Scientist: The target is a sensor of blue light using FAD, from Catalimonadaceae, possibly just one domain of it. The site is mostly helical, with nonpolar side chains among charged ones.

The target sequence is MFALTYISQATHPFSESDLYALESQACDKNERLAVTGYLNYKKGKFLQYLEGEQNVVLDLMHTIEQDPRHTVLRVMHLPEIKERRFHDCSMRYWTYNELLEIRMDDMVENVLLKMSAKVYGEDILQQMVTRLVTRMAEMHRLHPPLPH

The starting minibinder is SSVREKARKIVAENFREFLEIIVKHSGNEKAPELQRRANELIKELSKEKDPARRKKLIERIIQTQSQIIDN

Here is the predicted structure of the unmutated complex.
């Protein structure tokens, strides 16, 4: 099973209602495509993890890259997985209940935006992101995000 | 509750493991000192239950990690 993560900069601030609409539309589409993962929005940036069939995920990523509501800053393909980490299509961390303790999104952002593959090696960066995503999935199973 | 305790443990362990990787690969001469400071904050975090104080501790941990990465 194929997996990737990306970080992007929104071209304008998203309101809470904009994020609800975006999440609803993305979850409906991703469910039909058998794509699972999470979407996070914080300080004008989107951080998303996608898992599913490779051609489906890559086609979806291409559509995401063409969306004028944001500029994709980095995409990282992750090591192949045997089974899904997430059983649903998204979760959101920006309301910060128990999930405010999940700063794994900040750590993933640091890897994607601040850590050079020349210094750390691409394999190390992929392992770091994979471990962070695995723990985010564990946290999601323990207490799913509260609705807005 | 038991769920909240598991979450706090996961967060602290995640910070500690991330820190070990960045220090191991860092060329920053101050990395051992910054690692000690971050580990003290992570230890405080594992004991802290107040959300506002936890948020401040987490911000300081991430800031310290960024100093190791950037320098």
């Amino acid at each position: 099973m194929f997996a990737l993560t990306y970080i992007s900069q929104a071209t304008h601030p998203f309101s809470e209602s904009d994020l609800y609409a975006l999440e609803s539309q993305a979850c409906d589409k991703n469910e039909r495509l058998a794509v699972t993962g999470y979407l996070n929005y914080k300080k004008g940036k989107f951080l998303q993890y996608l898992e599913g069939e490779q051609n489906v995920v890559l086609d979806l990523m291409h559509t995401i890259e063409q969306d004028p509501r944001h500029t994709v800053l980095r995409v990282m393909h992750l090591p192949e997985i045997k089974e899904r980490r997430f059983h649903d299509c998204s979760m959101r961390y920006w309301t910060y209940n128990e999930l405010l303790e999940i700063r794994m999104d900040d750590m993933v952002e640091n890897v994607l935006l601040k850590m050079s593959a020349k210094v750390y090696g691409e394999d190390i960066l992929q392992q770091m992101v994979t471990r962070l995503v695995t723990r985010m999935a564990e946290m999601h199973r323990l207490h799913p995000p509260l609705p807005h | 509750s038991s769920v909240r305790e598991k979450a706090r443990k996961i967060v602290a362990e995640n910070f500690r493991e991330f820190l070990e990787i960045i220090v191991k690969h860092s060329g920053n001469e101050k990395a051992p000192e910054l690692q000690r400071r971050a580990n003290e904050l992570i230890k405080e975090l594992s004991k802290e239950k107040d959300p506002a104080r936890r948020k401040k501790l987490i911000e300081r941990i991430i800031q310290t990690q960024s100093q190791i990465i950037d320098n």

Colleague: Its first and third helices form the interface. It has 71 residues, so any higher number here belongs to the target. All structures and binding effects are computed, not measured, and may be mistaken.

Scientist: Binder Glu59, in the third helix, has no steady contact. Does E59D favour or disfavour predicted binding?

Colleague: It favours it. Asp59 forms a salt bridge with target Arg103, and Ile22 gains packing against Met115. The shorter acid probably places its charge better. This becomes the parent sequence, on which the next variant is built.

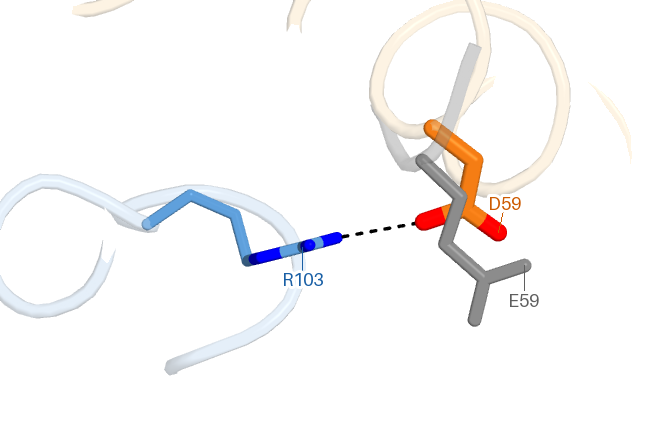
E59D beside target Arg103, with the old side chain gray, the new one orange and the target's residues blue. These views use one predicted model apiece and draw its polar contacts as dashes; the text goes by what most predictions agree on, which may be fewer bonds.

Scientist: D59I replaces that salt-bridging acid. Is the variant worse than the parent sequence?

Colleague: Yes, predicted far worse, with no reliable binding arrangement. Isoleucine cannot pair with Arg103, but glutamate managed without a steady bridge, so polarity itself may matter here. Asp59 stays.

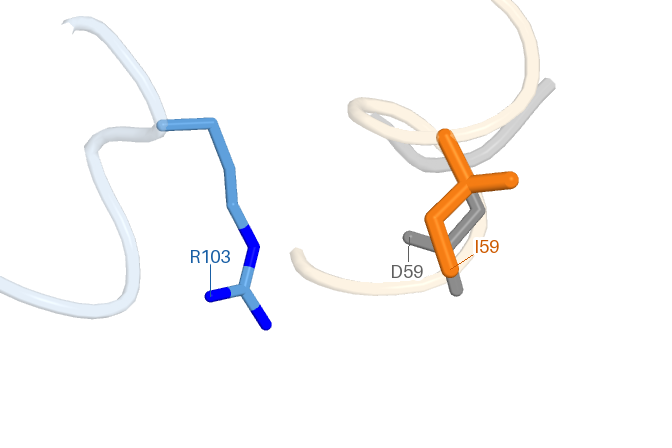
D59I beside target Arg103.

Scientist: Binder Phe15, in the first helix, rests on Met107. Is F15W predicted to be the better binder?

Colleague: No, predicted worse. Tryptophan still meets Met107, but Ile10 loses contact with Glu138. The larger ring may nudge the helix, so Phe15 remains.

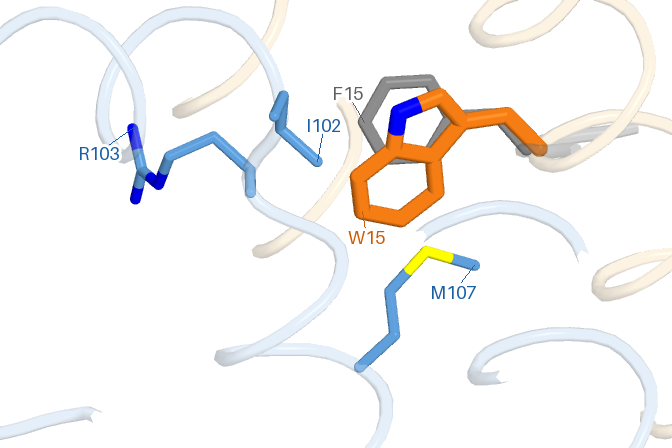
F15W near target Ile102, Arg103 and Met107.

Scientist: Binder Val11 lies against Glu101, Phe15 against Met107, and Arg54 grazes Glu101. V11N, F15D and R54E: keep or toss?

Colleague: Toss; predicted binding worsens sharply, and no convincing complex emerges. Losing two nonpolar side chains and adding acids near Glu101 could both hurt, though the effects cannot be separated.

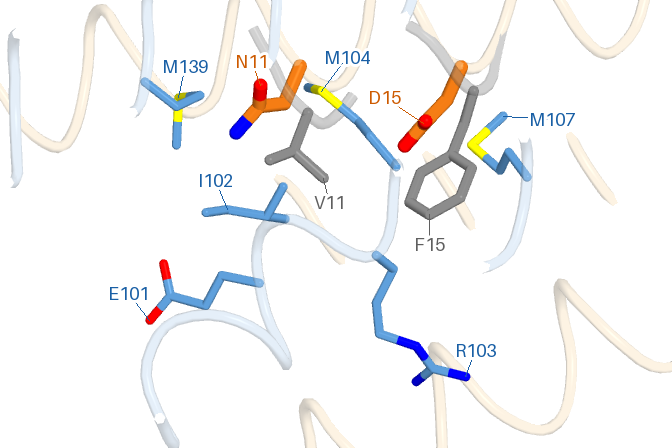
V11N and F15D laid onto the parent sequence's pose, near target Glu101, Ile102, Met104 and Met107.

Scientist: In the first helix, Ala7 touches Met139 and Ile21 touches Met128. What do A7I and I21D do together?

Colleague: They favour predicted binding. Ile7 reaches His143 as well as Met139, while Asp21 keeps Met128 and adds a salt bridge to Arg131. Either the fuller packing or the charge pair could be responsible. Both enter the parent sequence.

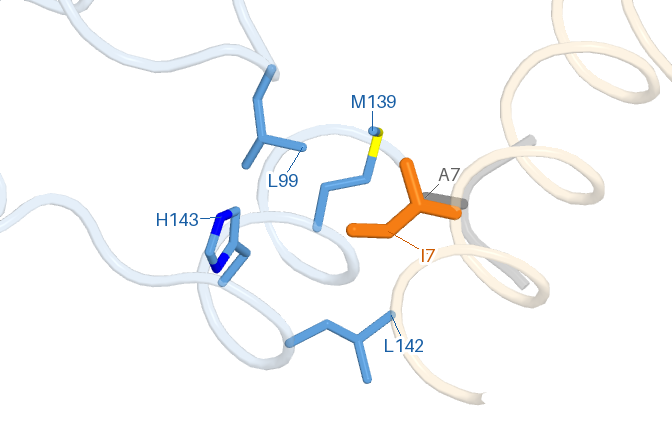
A7I near target Met139, Leu142 and His143.

Scientist: Binder Ile7 contacts Met139 and His143, Asn14 contacts Met104 and Arg135, and Pro51 brushes Glu101. Is the I7T, N14K, P51R variant worse?

Colleague: Yes, it is predicted worse and is dropped. Thr7 keeps Met139 and hydrogen-bonds to His143, and Arg51 hydrogen-bonds to the Asn97 backbone. Lys14 retains its neighbours but puts positive charge beside Arg135, a plausible cost that is not isolated here.

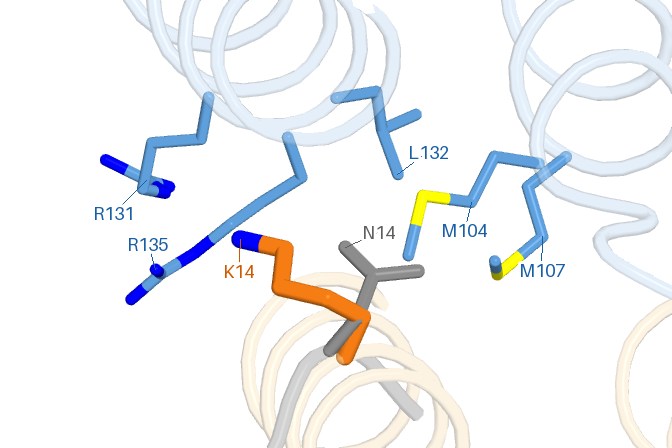
N14K near target Met104, Arg131 and Arg135.

Scientist: Binder Ile10 sits against Arg135 and Met139. Is I10E predicted better?

Colleague: No, predicted comparable, so Ile10 stays. Glu10 keeps Met139 but lies near the like-charged Glu138. Val11 shifts from Ile102 to Glu101, Arg54 also meets Glu101, and Phe15 gains Arg103. Gains and losses may cancel.

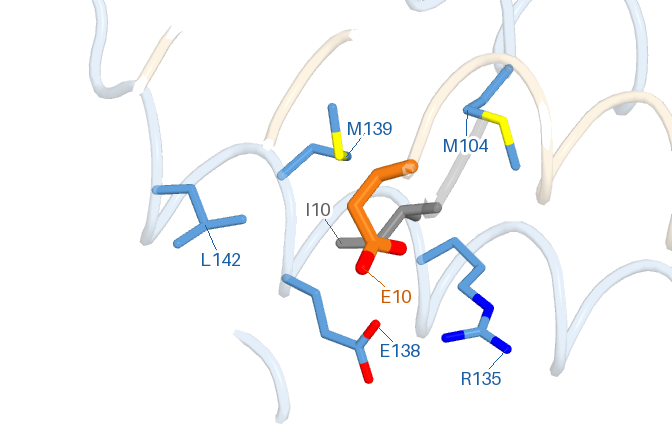
I10E near target Arg135, Glu138 and Met139.

Scientist: In the third helix, Pro51 hardly reaches Glu101 and Lys55 has no stable partner. P51N with K55R: keep or toss?

Colleague: Either; predicted binding is about the same. Neither new residue holds a contact, which probably explains it. The parent sequence is unchanged.

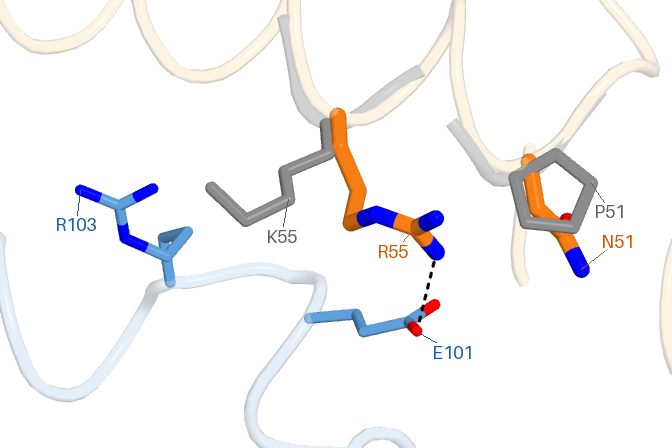
P51N and K55R with target Glu101 and Arg103.

Scientist: Further along, Gln65 skims Met107, and Ser66 skims Asn110 and Lys114. How do Q65K and S66Y affect binding?

Colleague: The prediction disfavours them, so neither is kept. Lys65 only grazes Met107 and Asn110. Tyr66 packs against and hydrogen-bonds to Asn110, but Ile69 loses Lys114. The added bulk or charge may unsettle this end of the helix.

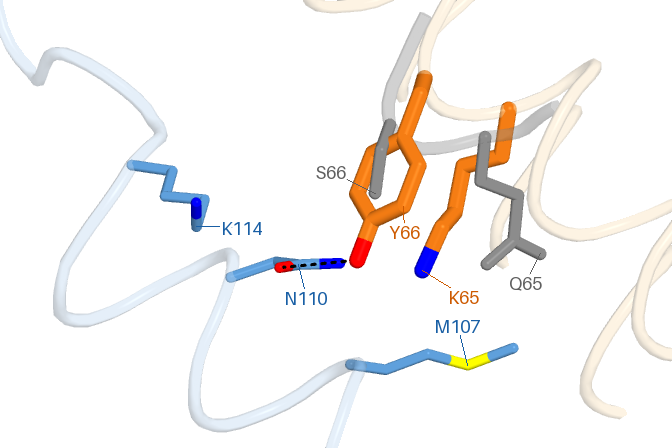
Q65K and S66Y near target Met107, Asn110 and Lys114.

Scientist: Binder Phe15 still rests on Met107. Is F15W worse in the current parent sequence?

Colleague: Yes, again predicted worse. Tryptophan touches Arg103 as well as Met107, so a simple loss of contact is not the explanation. Phenylalanine presumably fits the space better and stays.

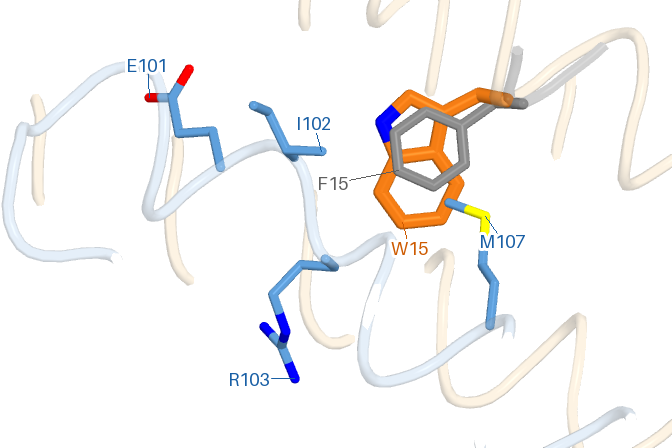
F15W near target Ile102, Arg103 and Met107.

Scientist: Binder Arg8, in the first helix, has no lasting contact. Is R8Y predicted to bind better?

Colleague: Yes, predicted better, and it joins the parent sequence. Tyr8 lies against Ile102, and Ile7 gains Leu142. The benefit could come from that packing or from removing arginine beside a nonpolar patch.

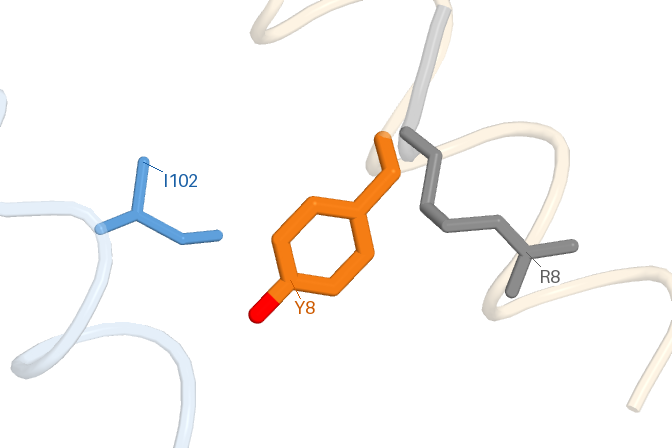
R8Y beside target Ile102.

Scientist: Binder Asp21 touches Met128 and pairs with Arg131, while Ile22 touches Met115. D21Y and I22M: keep or toss?

Colleague: Toss; predicted binding worsens. Tyr21 keeps Met128 and hydrogen-bonds to Gln127, and Ile69 gains Asn110. However, the salt bridge is gone, and Met22 only brushes Met115, Tyr120 and Met128. Either loss might account for it.

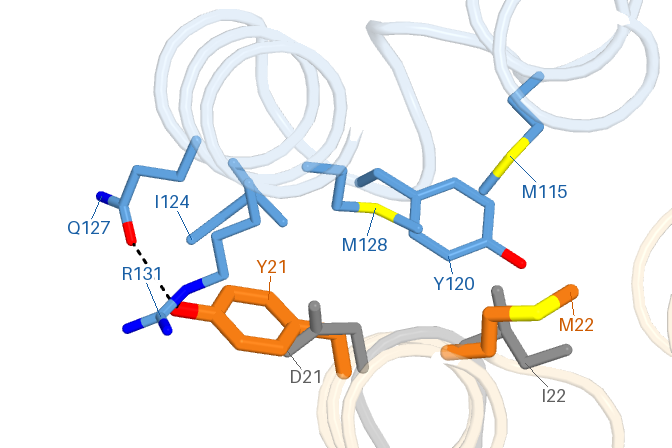
D21Y and I22M near target Met115, Gln127, Met128 and Arg131.

Scientist: Binder Asn14 contacts Arg135, Ile58 contacts Ile102 and Arg103, and Ile62 contacts Arg103. Do N14A, I58V and I62Y favour or disfavour binding?

Colleague: They favour it in the prediction, and all enter the parent sequence. Ala14 meets Met104 and Arg135, and Val58 keeps both neighbours. Tyr62 spans Arg103, Asp106, Met107 and Asn110, hydrogen-bonding to the last. Glu13 gains Arg135 and Ile69 gains Asn110, while Ile7 loses Leu142 and His143. Tyrosine's ring and hydroxyl seem suited to this mixed surface, but no replacement can take sole credit.

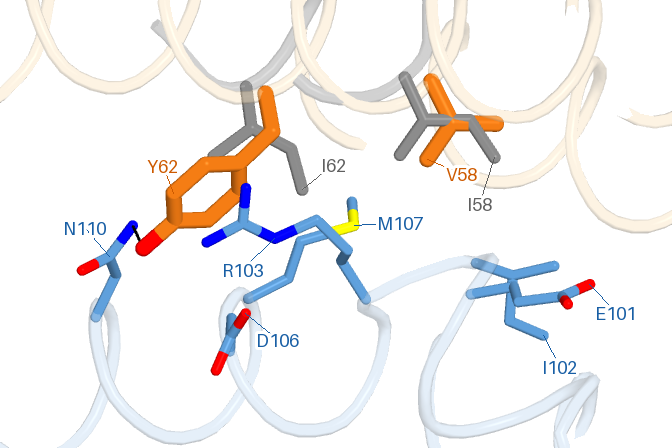
I58V and I62Y near target Ile102, Arg103, Asp106, Met107 and Asn110.

Scientist: Binder Tyr8 leans on Ile102. Is Y8I worse?

Colleague: No, predicted equivalent, although Ile8 holds no steady contact. Touching Ile102 therefore seems dispensable, and the earlier gain may owe more to removing arginine. Tyr8 stays.

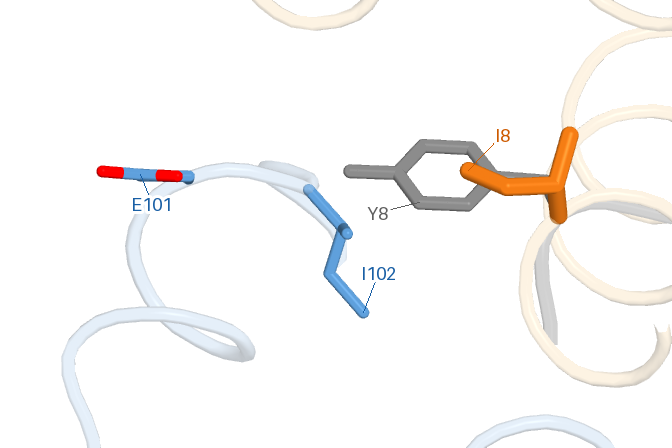
Y8I near target Glu101 and Ile102.

Scientist: Y8F takes the hydroxyl off that same ring beside Ile102. Is it predicted better?

Colleague: No, predicted comparable. Phe8 keeps the contact, so the hydroxyl appears unimportant. The parent sequence retains tyrosine.

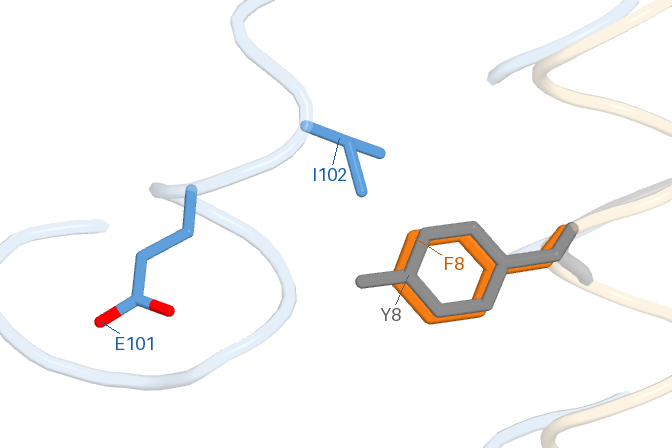
Y8F near target Glu101 and Ile102.

Scientist: Binder Phe15 touches Met107, Ile22 touches Met115, and Phe18 nestles among Met107, Val111, Met128 and Leu132. F15L, F18Q and I22S: keep or toss?

Colleague: Toss; predicted binding is far worse. Leu15 keeps Met107. Gln18 retains both methionines and hydrogen-bonds to the Met107 backbone, but loses Val111 and Leu132. Ser22 trades Met115 for a backbone hydrogen bond to Tyr120. These polar contacts probably cannot replace the combined nonpolar packing.

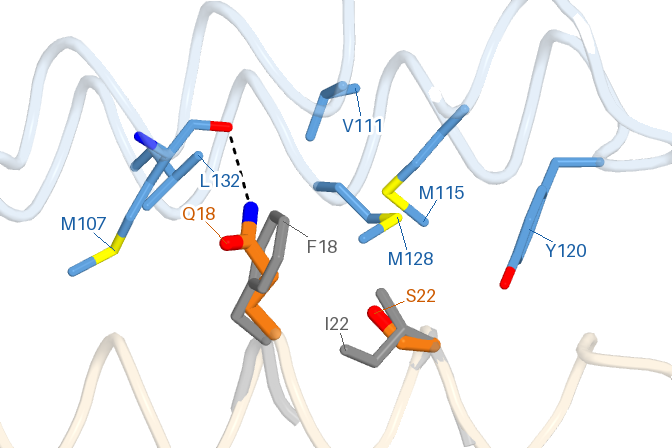
F18Q and I22S near target Met107, Val111, Met115, Tyr120, Met128 and Leu132.

Scientist: Binder Arg4 pairs with Glu98, Ile7 touches Met139, and Ala14 touches Met104 and Arg135. What do R4K, I7W and A14W do?

Colleague: They strongly disfavour predicted binding and are dropped. Lys4 scarcely reaches Glu98. Trp7 adds Glu98, and Trp14 and Phe15 add Ile102, but Val3 and Lys6 lose Leu142, and Ile10 loses Arg135. The large rings may lever the helix away, on top of the lost salt bridge.

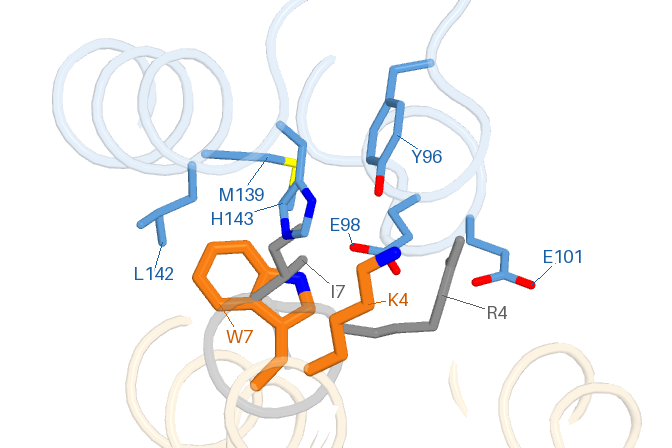
R4K and I7W near target Glu98, Met139, Leu142 and His143.

Scientist: Which design is best overall?

Colleague: The one carrying A7I, R8Y, N14A, I21D, I58V, E59D and I62Y. It is predicted to bind far better than the start, with a confidently modelled interface.

Its sequence is SSVREKIYKIVAEAFREFLEDIVKHSGNEKAPELQRRANELIKELSKEKDPARRKKLVDRIYQTQSQIIDN

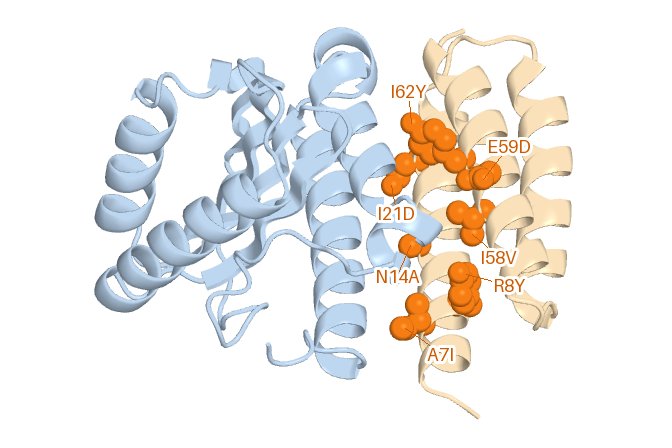
The final complex, with the target pale blue, the binder pale orange and side chains that differ from the start as orange spheres.

Scientist: What does this target want from a binder?

Colleague: The predictions favour a nonpolar centre: binder Phe15 and Phe18 over the Met107 patch, Ile7 on Met139 and Ile22 on Met115. Around it they favour complementary charges, with Asp59 at Arg103, Asp21 at Arg131, Glu17 at Arg135 and Arg4 at Glu98. The best design also has a small residue at 14 and tyrosine at 62. Of these preferences, only those at 15 and 59 rest on single replacements. Position 8 accepts tyrosine, phenylalanine or isoleucine, and positions 10, 51 and 55 show some tolerance.

The predictions argue against tryptophan at 15 and isoleucine at 59. Less certainly, they warn against polar residues in the centre, bulky rings at 7 and 14, and positive charge beside target Arg135.